# Side-chain swaps in a nanobody against an AcrR-family regulator

The target was an AcrR-family DNA-binding transcriptional regulator from Paenibacillaceae: MTQKAKWKRKLILQGAASVFIRKGYNATTMQDIVEECGISRGGLYLYFDSTETIFYTLLMENSQSMELDFMHMMAESQSFREIMECFFDEQQAELFHAEQSMMTATYEFFLAHKSEQDKRFLQEQYDRSVTSLLRVLEYGVARNEVRFHDPEQIVRHIILSIEGIRIYTVSVGVSHNMIEGQIEMLKSLVMGFEHRFGMRGDSEC

The starting binder was a nanobody (VHH): QLQLVESGGGLVQAGGSMRLSCAASRNVNLPYMGWHRQAPGKQRELVAKIIDDETNYADSVKGRFTISRDNTKNTVYLQMNSLKVEDTAVYYCAAAGESYALNYWGQGTQVTVSS

Computed backbone of the complex, before any changes:
């Protein structure tokens, strides 16, 4: 793919994401994306044949971006606490700004795509998220920064809890204070009691 | 939290020029930055965007407006020349990271072009 073609693909994906955020998944058309990107209809169809294909691509690239960010931070020898704070800060930012995020469109997409093949795809995405976050926990253990009795169950609980907060946020709305409280509860599972209450009493001696 | 702060708006005579600025509050990688506008009673529309140093413009502003950015300061600019009354709108700065998960928006700056 030429450099010009790679740029055009990024233009389309960014423009499509903006339309999905604004209109949701169900209401978005290929013509909406053409107008947002300022390209020809034929130009769009050279890269993508449907809003469905575009949305699949956005989900996959979002998952890849998260995995690459974790790998980068670990390669730079950032602490377990720094990596987990970054992760939770990003989750909180999306929750605080749900109307400017992909959340609503993502749940519309999930509800529109219920075949057994779609369910396997979505299960694979969650398993990748588990594997990526579990790698971060194992990194912290290997560096003697933390210890976990059952790190996989902790990771699965965190991921499922975040999904629960996200769906509740897009359906009913949640105050910033409640979001902060829930995120702090999840942080305590990986960073311990002292972080949660600010106490200085835990000694390894 | 990342915040986008616009500046440079105001009142200008038709045929005049104006430069808008938008600065990100943190030094983070924002490959996607741009400007949108919303006139009274109309939908918000794209004006210009920059992606990895390549630019794209709405047809209505091509040849009159120029988007640029300073990557060392995470700041994007919109130079608006040959302004018309129909350019009157609130102009919004927008940005996005590599994940596409969240669009960031500024609070907007009013541009009024008088005849």
């Amino acid at each position: 793919m030429t450099q010009k073609a790679k740029w055009k693909r990024k233009l389309i994906l960014q423009g499509a994401a903006s339309v999905f955020i604004r209109k949701g998944y169900n209401a978005t058309t290929m013509q909406d994306i053409v107008e947002e990107c300022g390209i020809s209809r034929g130009g769009l169809y050279l890269y993508f044949d449907s809003t469905e294909t575009i949305f699949y691509t956005l989900l996959m690239e979002n998952s890849q971006s998260m995995e690459l960010d974790f790998m980068h931070m670990m390669a730079e020898s950032q602490s377990f606490r720094e990596i987990m704070e970054c992760f939770f800060d990003e989750q909180q930012a999306e929750l605080f700004h749900a109307e400017q995020s992909m959340m609503t469109a993502t749940y519309e997409f999930f509800l529109a795509h219920k075949s057994e093949q779609d369910k396997r795809f979505l299960q694979e995405q969650y398993d990748r998220s588990v594997t990526s976050l579990l790698r971060v926990l194992e990194y912290g253990v290997a560096r003697n920064e933390v210890r976990f009795h059952d790190p996989e169950q902790i990771v699965r609980h965190i991921i499922l809890s975040i999904e629960g907060i996200r769906i509740y946020t897009v359906s009913v709305g949640v105050s910033h204070n409640m979001i902060e409280g829930q995120i702090e509860m999840l942080k305590s599972l990986v960073m311990g009691f002292e972080h949660r209450f600010g106490m200085r009493g835990d000694s390894e001696c | 939290q990342l915040q986008l702060v616009e500046s440079g708006g105001g009142l200008v005579q038709a045929g005049g020029s104006m430069r808008l600025s938008c600065a990100a509050s943190r030094n983070v990688n924002l490959p996607y930055m741009g400007w949108h506008r919303q006139a009274p009673g109309k939908q918000r529309e794209l004006v210009a965007k920059i992606i990895d140093d390549e630019t794209n413009y709405a047809d209505s502003v091509k040849g009159r407006f120029t988007i640029s950015r300073d990557n060392t300061k995470n700041t994007v600019y919109l130079q608006m020349n040959s302004l018309k009354v129909e350019d009157t709108a609130v102009y919004y700065c927008a940005a996005a990271g590599e994940s596409y998960a969240l669009n960031y928006w500024g609070q907007g700056t009013q541009v009024t072009v008088s005849s």

Residues are numbered sequentially along each chain, without an antibody numbering scheme. All structures and binding effects were computed, not measured.

## The site

The nanobody sat on a mostly helical surface. Its CDR1 and CDR2 loops faced the target helix bearing W7, K10, L11 and Q14. CDR3 touched the same helix, reached across to target L58 and N62, and paired its backbone with a target loop at Q100 and M102.

Each candidate made one swap in the incumbent, the best design at that point, and was judged against it.

## N56->Y

In CDR2, binder N56 only grazed target L11 and C37. Swapping it for tyrosine was predicted to weaken binding. The new ring did settle against target L11, so the contacts do not explain the loss.

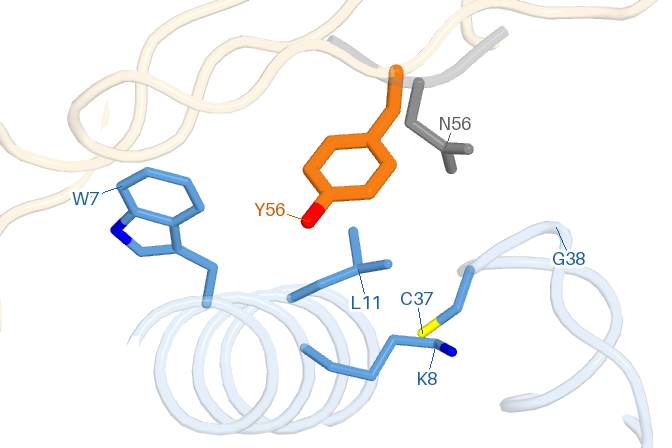
N56->Y, with the old side chain in gray, the new one in orange and target residues, including L11 and C37, in blue. Each close-up shows one of several predicted models, with close polar atoms joined by dashes; the text goes by what most predictions agree on, which may be fewer bonds.

## E54->L

Binder E54, also in CDR2, rested against target W7. The leucine candidate was a far poorer predicted binder. It could not be placed reliably on the target, so its contacts are unknown. A sizeable hydrophobic side chain may have suited this polar stretch of the loop badly.

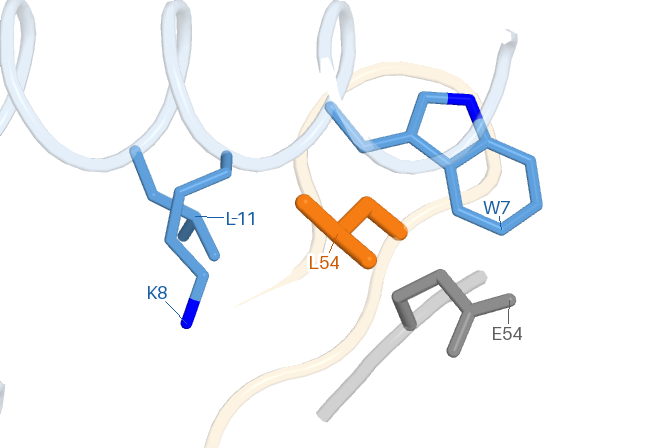
E54->L beside target W7, K8 and L11.

## E54->W

Tryptophan next replaced the same glutamate, offering an aromatic ring to its neighbor, target W7. This was predicted to be strongly deleterious, and again no dependable binding geometry emerged. Ring stacking requires the right spacing and angle, which this position may not have allowed.

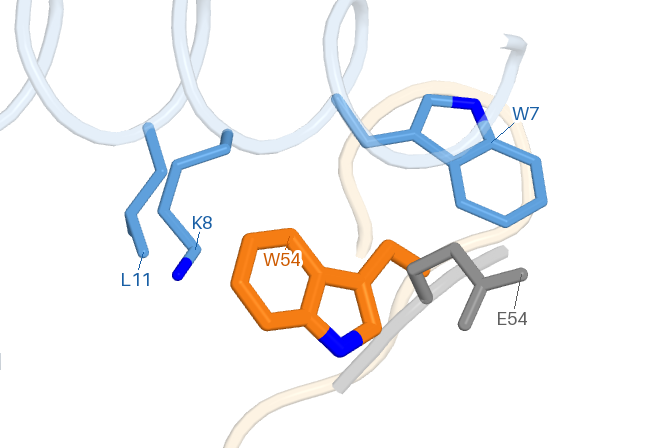
E54->W with target W7, K8 and L11.

## N103->I

In CDR3, binder N103 hydrogen-bonded to target S18, lay against target I21 and paired its backbone with target Q100. Isoleucine was predicted to strengthen binding, and this candidate became the incumbent.

I103 kept the backbone bond and nestled against target S18 and I21, giving up the side-chain hydrogen bond. Polar groups must shed water to bond across an interface, so a hydrophobic contact was probably worth more here.

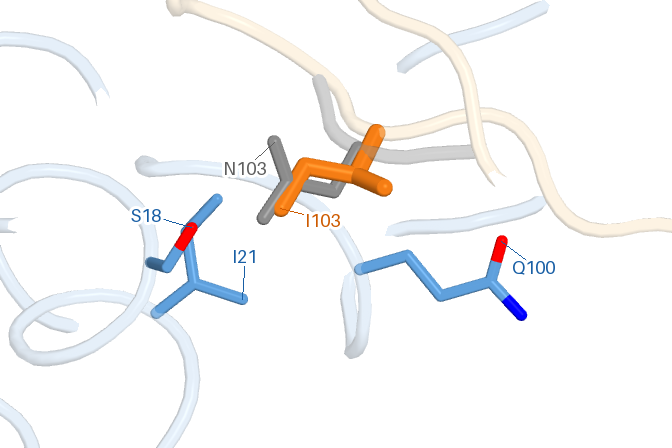
N103->I among target S18, I21 and Q100.

## Y100->F

The ring of binder Y100, in CDR3, contacted target L13, Q14 and L58. Phenylalanine, which lacks only the hydroxyl, gave a better predicted binder and was carried forward.

F100 lay against target K10, L13 and Q14. Elsewhere, binder E98 gained a salt bridge to target K10, binder S99 a hydrogen bond to target N62, and binder I103 a further backbone hydrogen bond to target Q100. Removing a polar tip from largely nonpolar surroundings may have let the whole loop seat better.

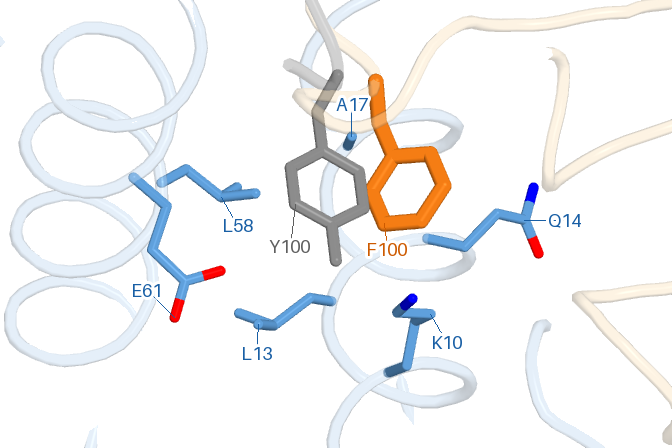
Y100->F with target K10, L13, Q14 and L58.

## E98->D

Binder E98 in CDR3 now formed a salt bridge with target K10. Aspartate, carrying the same charge on a shorter side chain, was predicted to be deleterious. D98 lost the bridge and merely brushed target S65, suggesting that the charge needed glutamate's reach to be useful.

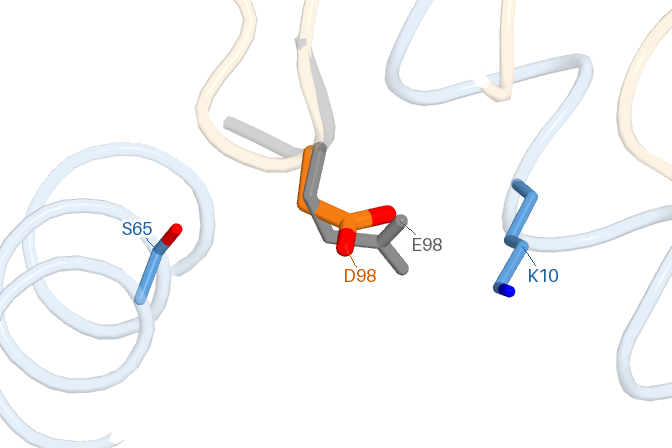
E98->D with target K10 and S65.

## Y32->N

From CDR1, binder Y32 leaned on target Q14. Asparagine in its place was predicted to weaken binding greatly. N32 left that contact and only skimmed target K10. Binder Q1 picked up target F96, but binder I103 lost its additional bond to target Q100. The large ring probably filled space that a small amide could not.

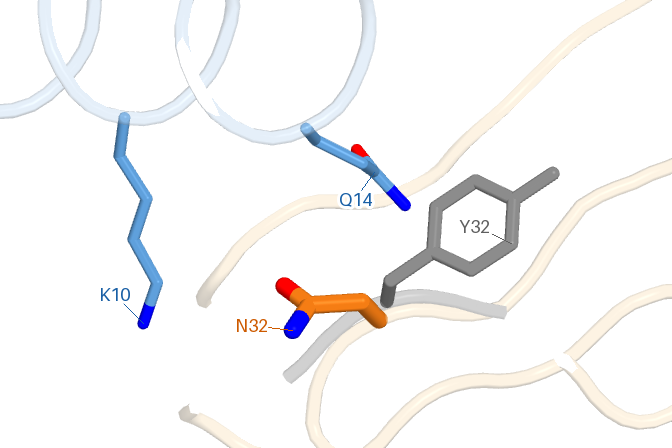
Y32->N near target K10 and Q14.

## E54->G

Binder E54 still lay against target W7 when glycine removed its side chain altogether. The swap was predicted to be beneficial and joined the incumbent.

G54 had little contact with target W7, while binder Q1, in the framework, gained contact with target F96. Glycine permits backbone angles that other residues find costly. A loop that favors such freedom over bulk would fit this result as well as those for leucine and tryptophan.

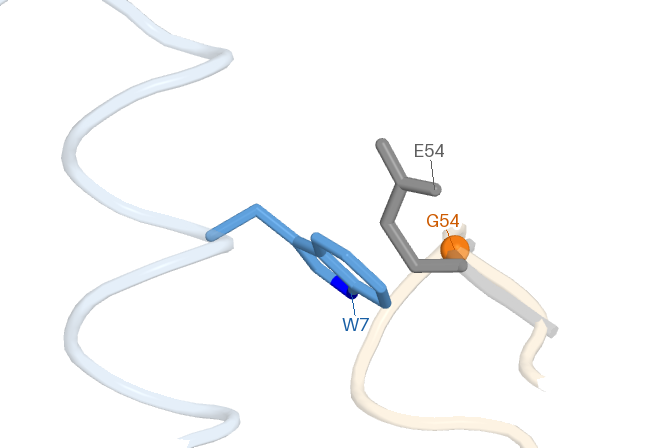
E54->G next to target W7.

## K49->Y

Binder K49 in CDR2 donated a hydrogen bond to target Q14. With tyrosine there, the candidate was a much poorer predicted binder.

Y49 met target L11 instead, and the hydrogen bond disappeared. Binder I51 also lost touch with target Q14, binder F100 parted from target K10, and binder I103 lost its additional bond. The rigid ring seems to have shifted the nanobody's seating as well as removing a polar anchor.

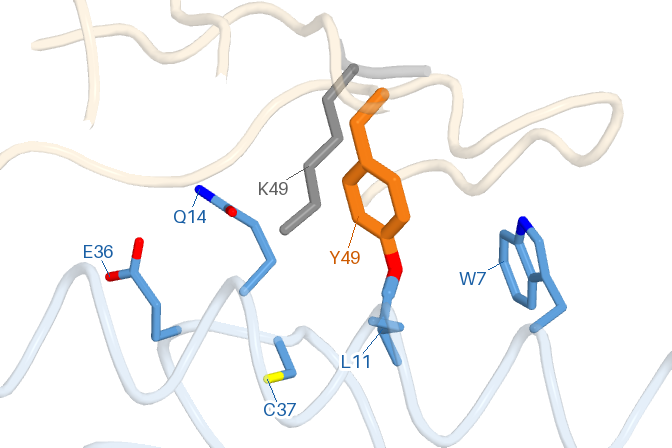
K49->Y with target W7, L11, Q14, E36 and C37.

## N56->L

In the current incumbent, binder N56 sat against target L11. Leucine at this CDR2 position was predicted to be neutral and was not adopted. L56 made only glancing contact with target C37, so its extra hydrophobic surface apparently found little to cover.

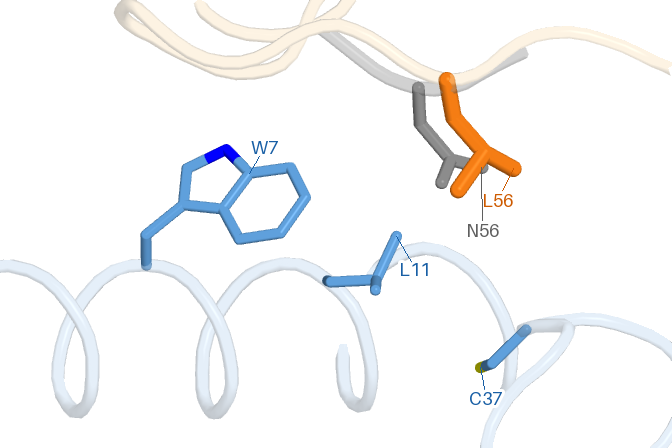
N56->L near target W7, L11 and C37.

## I51->V

Binder I51 in CDR2 made a backbone hydrogen bond to target W7 and fitted against target K10, L11 and Q14. Trimming it to valine was predicted to weaken binding. V51 kept all these partners, and binder K49 even gained contact with target L11. The contacts give no clear cause, though the smaller side chain may have filled the space less snugly.

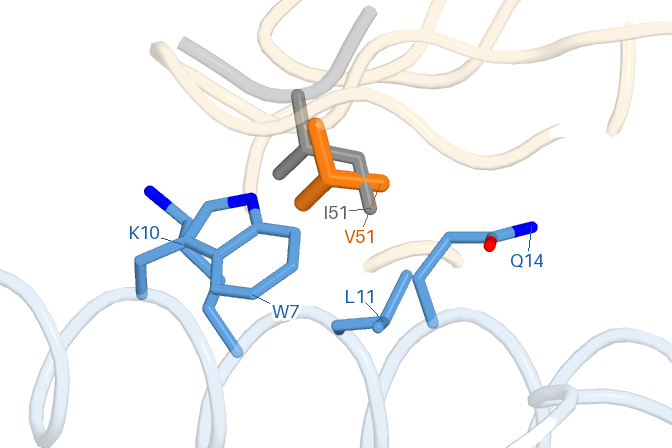
I51->V among target W7, K10, L11 and Q14.

## S99->G

In CDR3, binder S99 touched target N62 and hydrogen-bonded to it. Glycine made for a poorer predicted binder. G99 had only faint contacts with target L58, E61, N62 and S65, and the additional bond from binder I103 was lost. The serine probably helped hold CDR3 in place.

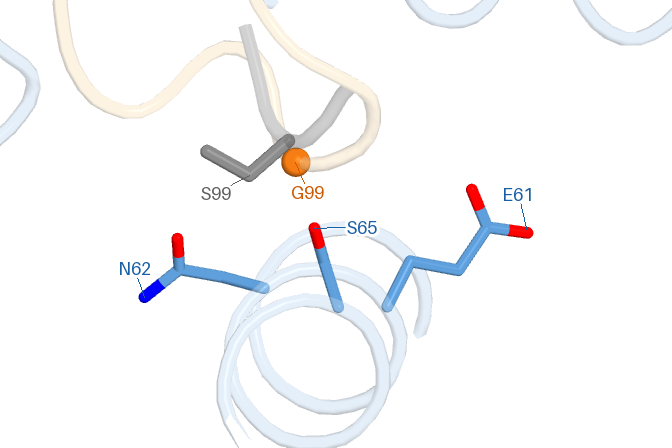
S99->G with target E61, N62 and S65.

## P31->N

Binder P31 in CDR1 scarcely reached target K10. Its replacement by asparagine was predicted to be strongly deleterious.

N31 was just as marginal a contact, but binder F100 lost target K10 and binder I103 lost its additional bond. Proline restricts the backbone, so it may have shaped CDR1 in a way that supported neighboring CDR3.

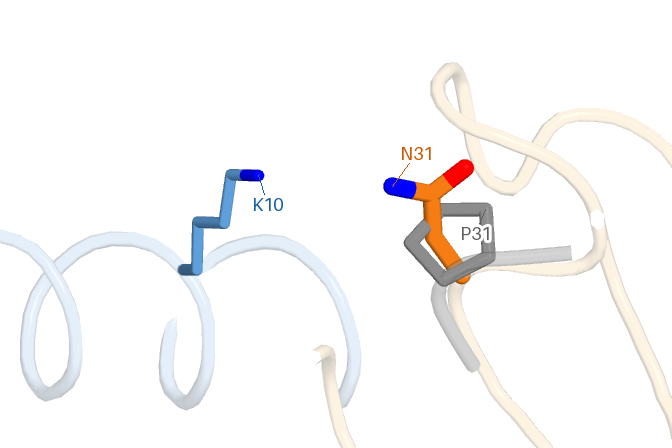
P31->N beside target K10.

## T55->P

In CDR2, binder T55 made only light contact with target W7. Proline left predicted binding about the same, and the incumbent stayed. P55 was equally peripheral, although binder G54 gained a backbone hydrogen bond to target W7. The loop appeared to tolerate proline without profiting from it.

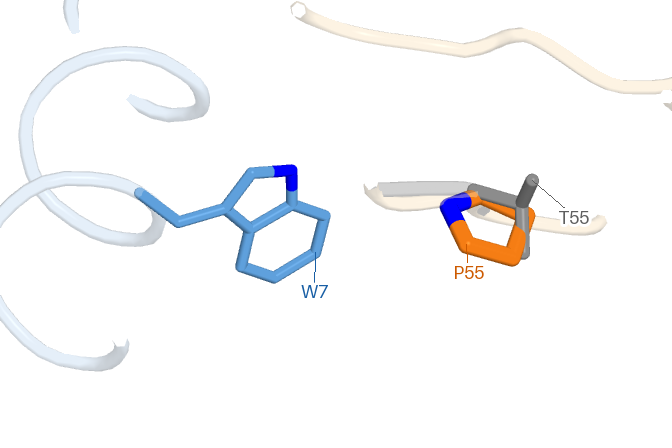
T55->P near target W7.

## R26->F

Binder R26 in CDR1 had no consistent partner on the target. The phenylalanine candidate was a poorer predicted binder. F26 reached target C205, at the end of the chain, while binder I103 lost its additional bond. This outlying contact may have come at the expense of the central fit.

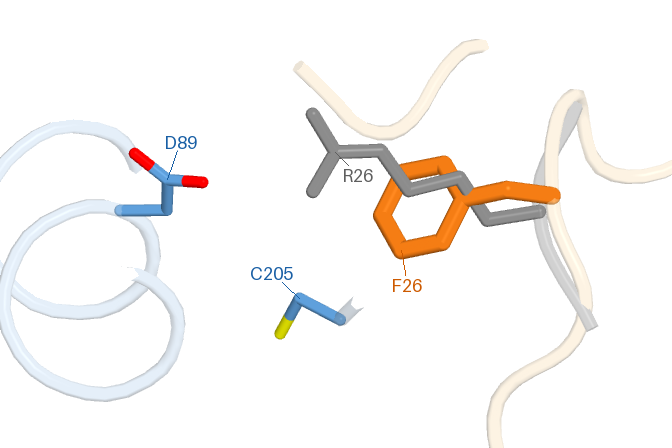
R26->F with target D89 and C205.

## F100->K

Binder F100 in CDR3 lay against target K10, L13 and Q14. Lysine there was predicted to weaken binding.

K100 ran along target L13, Q14 and L58 and formed a salt bridge with target E61. However, target K10 lost its salt bridge with binder E98 and its close packing with binder D52, and binder I51 parted from target Q14. The new charge pair probably could not repay the loss of the ring and the disturbance around it.

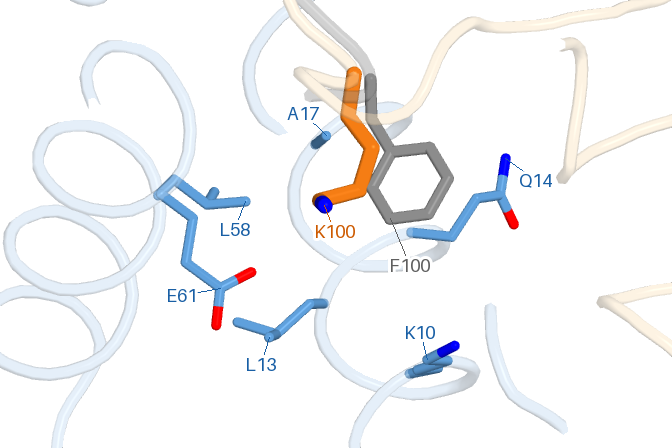
F100->K with target K10, L13, Q14, L58 and E61.

## The best design

The best design carried Y100->F + N103->I + E54->G and was a far better predicted binder than the start, with a confidently modelled interface.

Its sequence was: QLQLVESGGGLVQAGGSMRLSCAASRNVNLPYMGWHRQAPGKQRELVAKIIDDGTNYADSVKGRFTISRDNTKNTVYLQMNSLKVEDTAVYYCAAAGESFALIYWGQGTQVTVSS

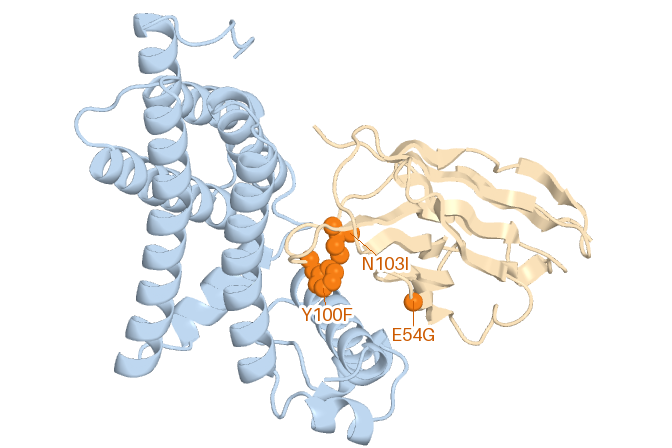
The whole final complex, with the target in pale blue, the binder in pale orange and the side chains that differ from the start as orange spheres.

## What this target wants from a binder

The predictions favored hydrophobic side chains along the target helix running from K10 to I21: phenylalanine at binder position 100 and isoleucine at 103 and 51. Around these, they favored a tyrosine ring at binder 32 and a lysine donor at 49, both facing target Q14. Binder E98 supplied an acid long enough to reach target K10, and binder S99 a hydrogen bond to target N62. The salt bridge from binder D52 to target K10 and the CDR3 backbone pairing with target Q100 and M102 were present in both the starting and final models, though their contributions were not isolated.

Loop shape appeared to matter too, since the predictions favored proline at binder 31 and glycine at 54 despite their slight contact with the target. They disfavored large hydrophobic residues at binder 54, the aromatics tried at 26, 49 and 56, smaller side chains at 32, 51, 98 and 99, and lysine at 100. Several candidates gained a contact yet were poorer predicted binders, so each new contact is best weighed against what shifts elsewhere.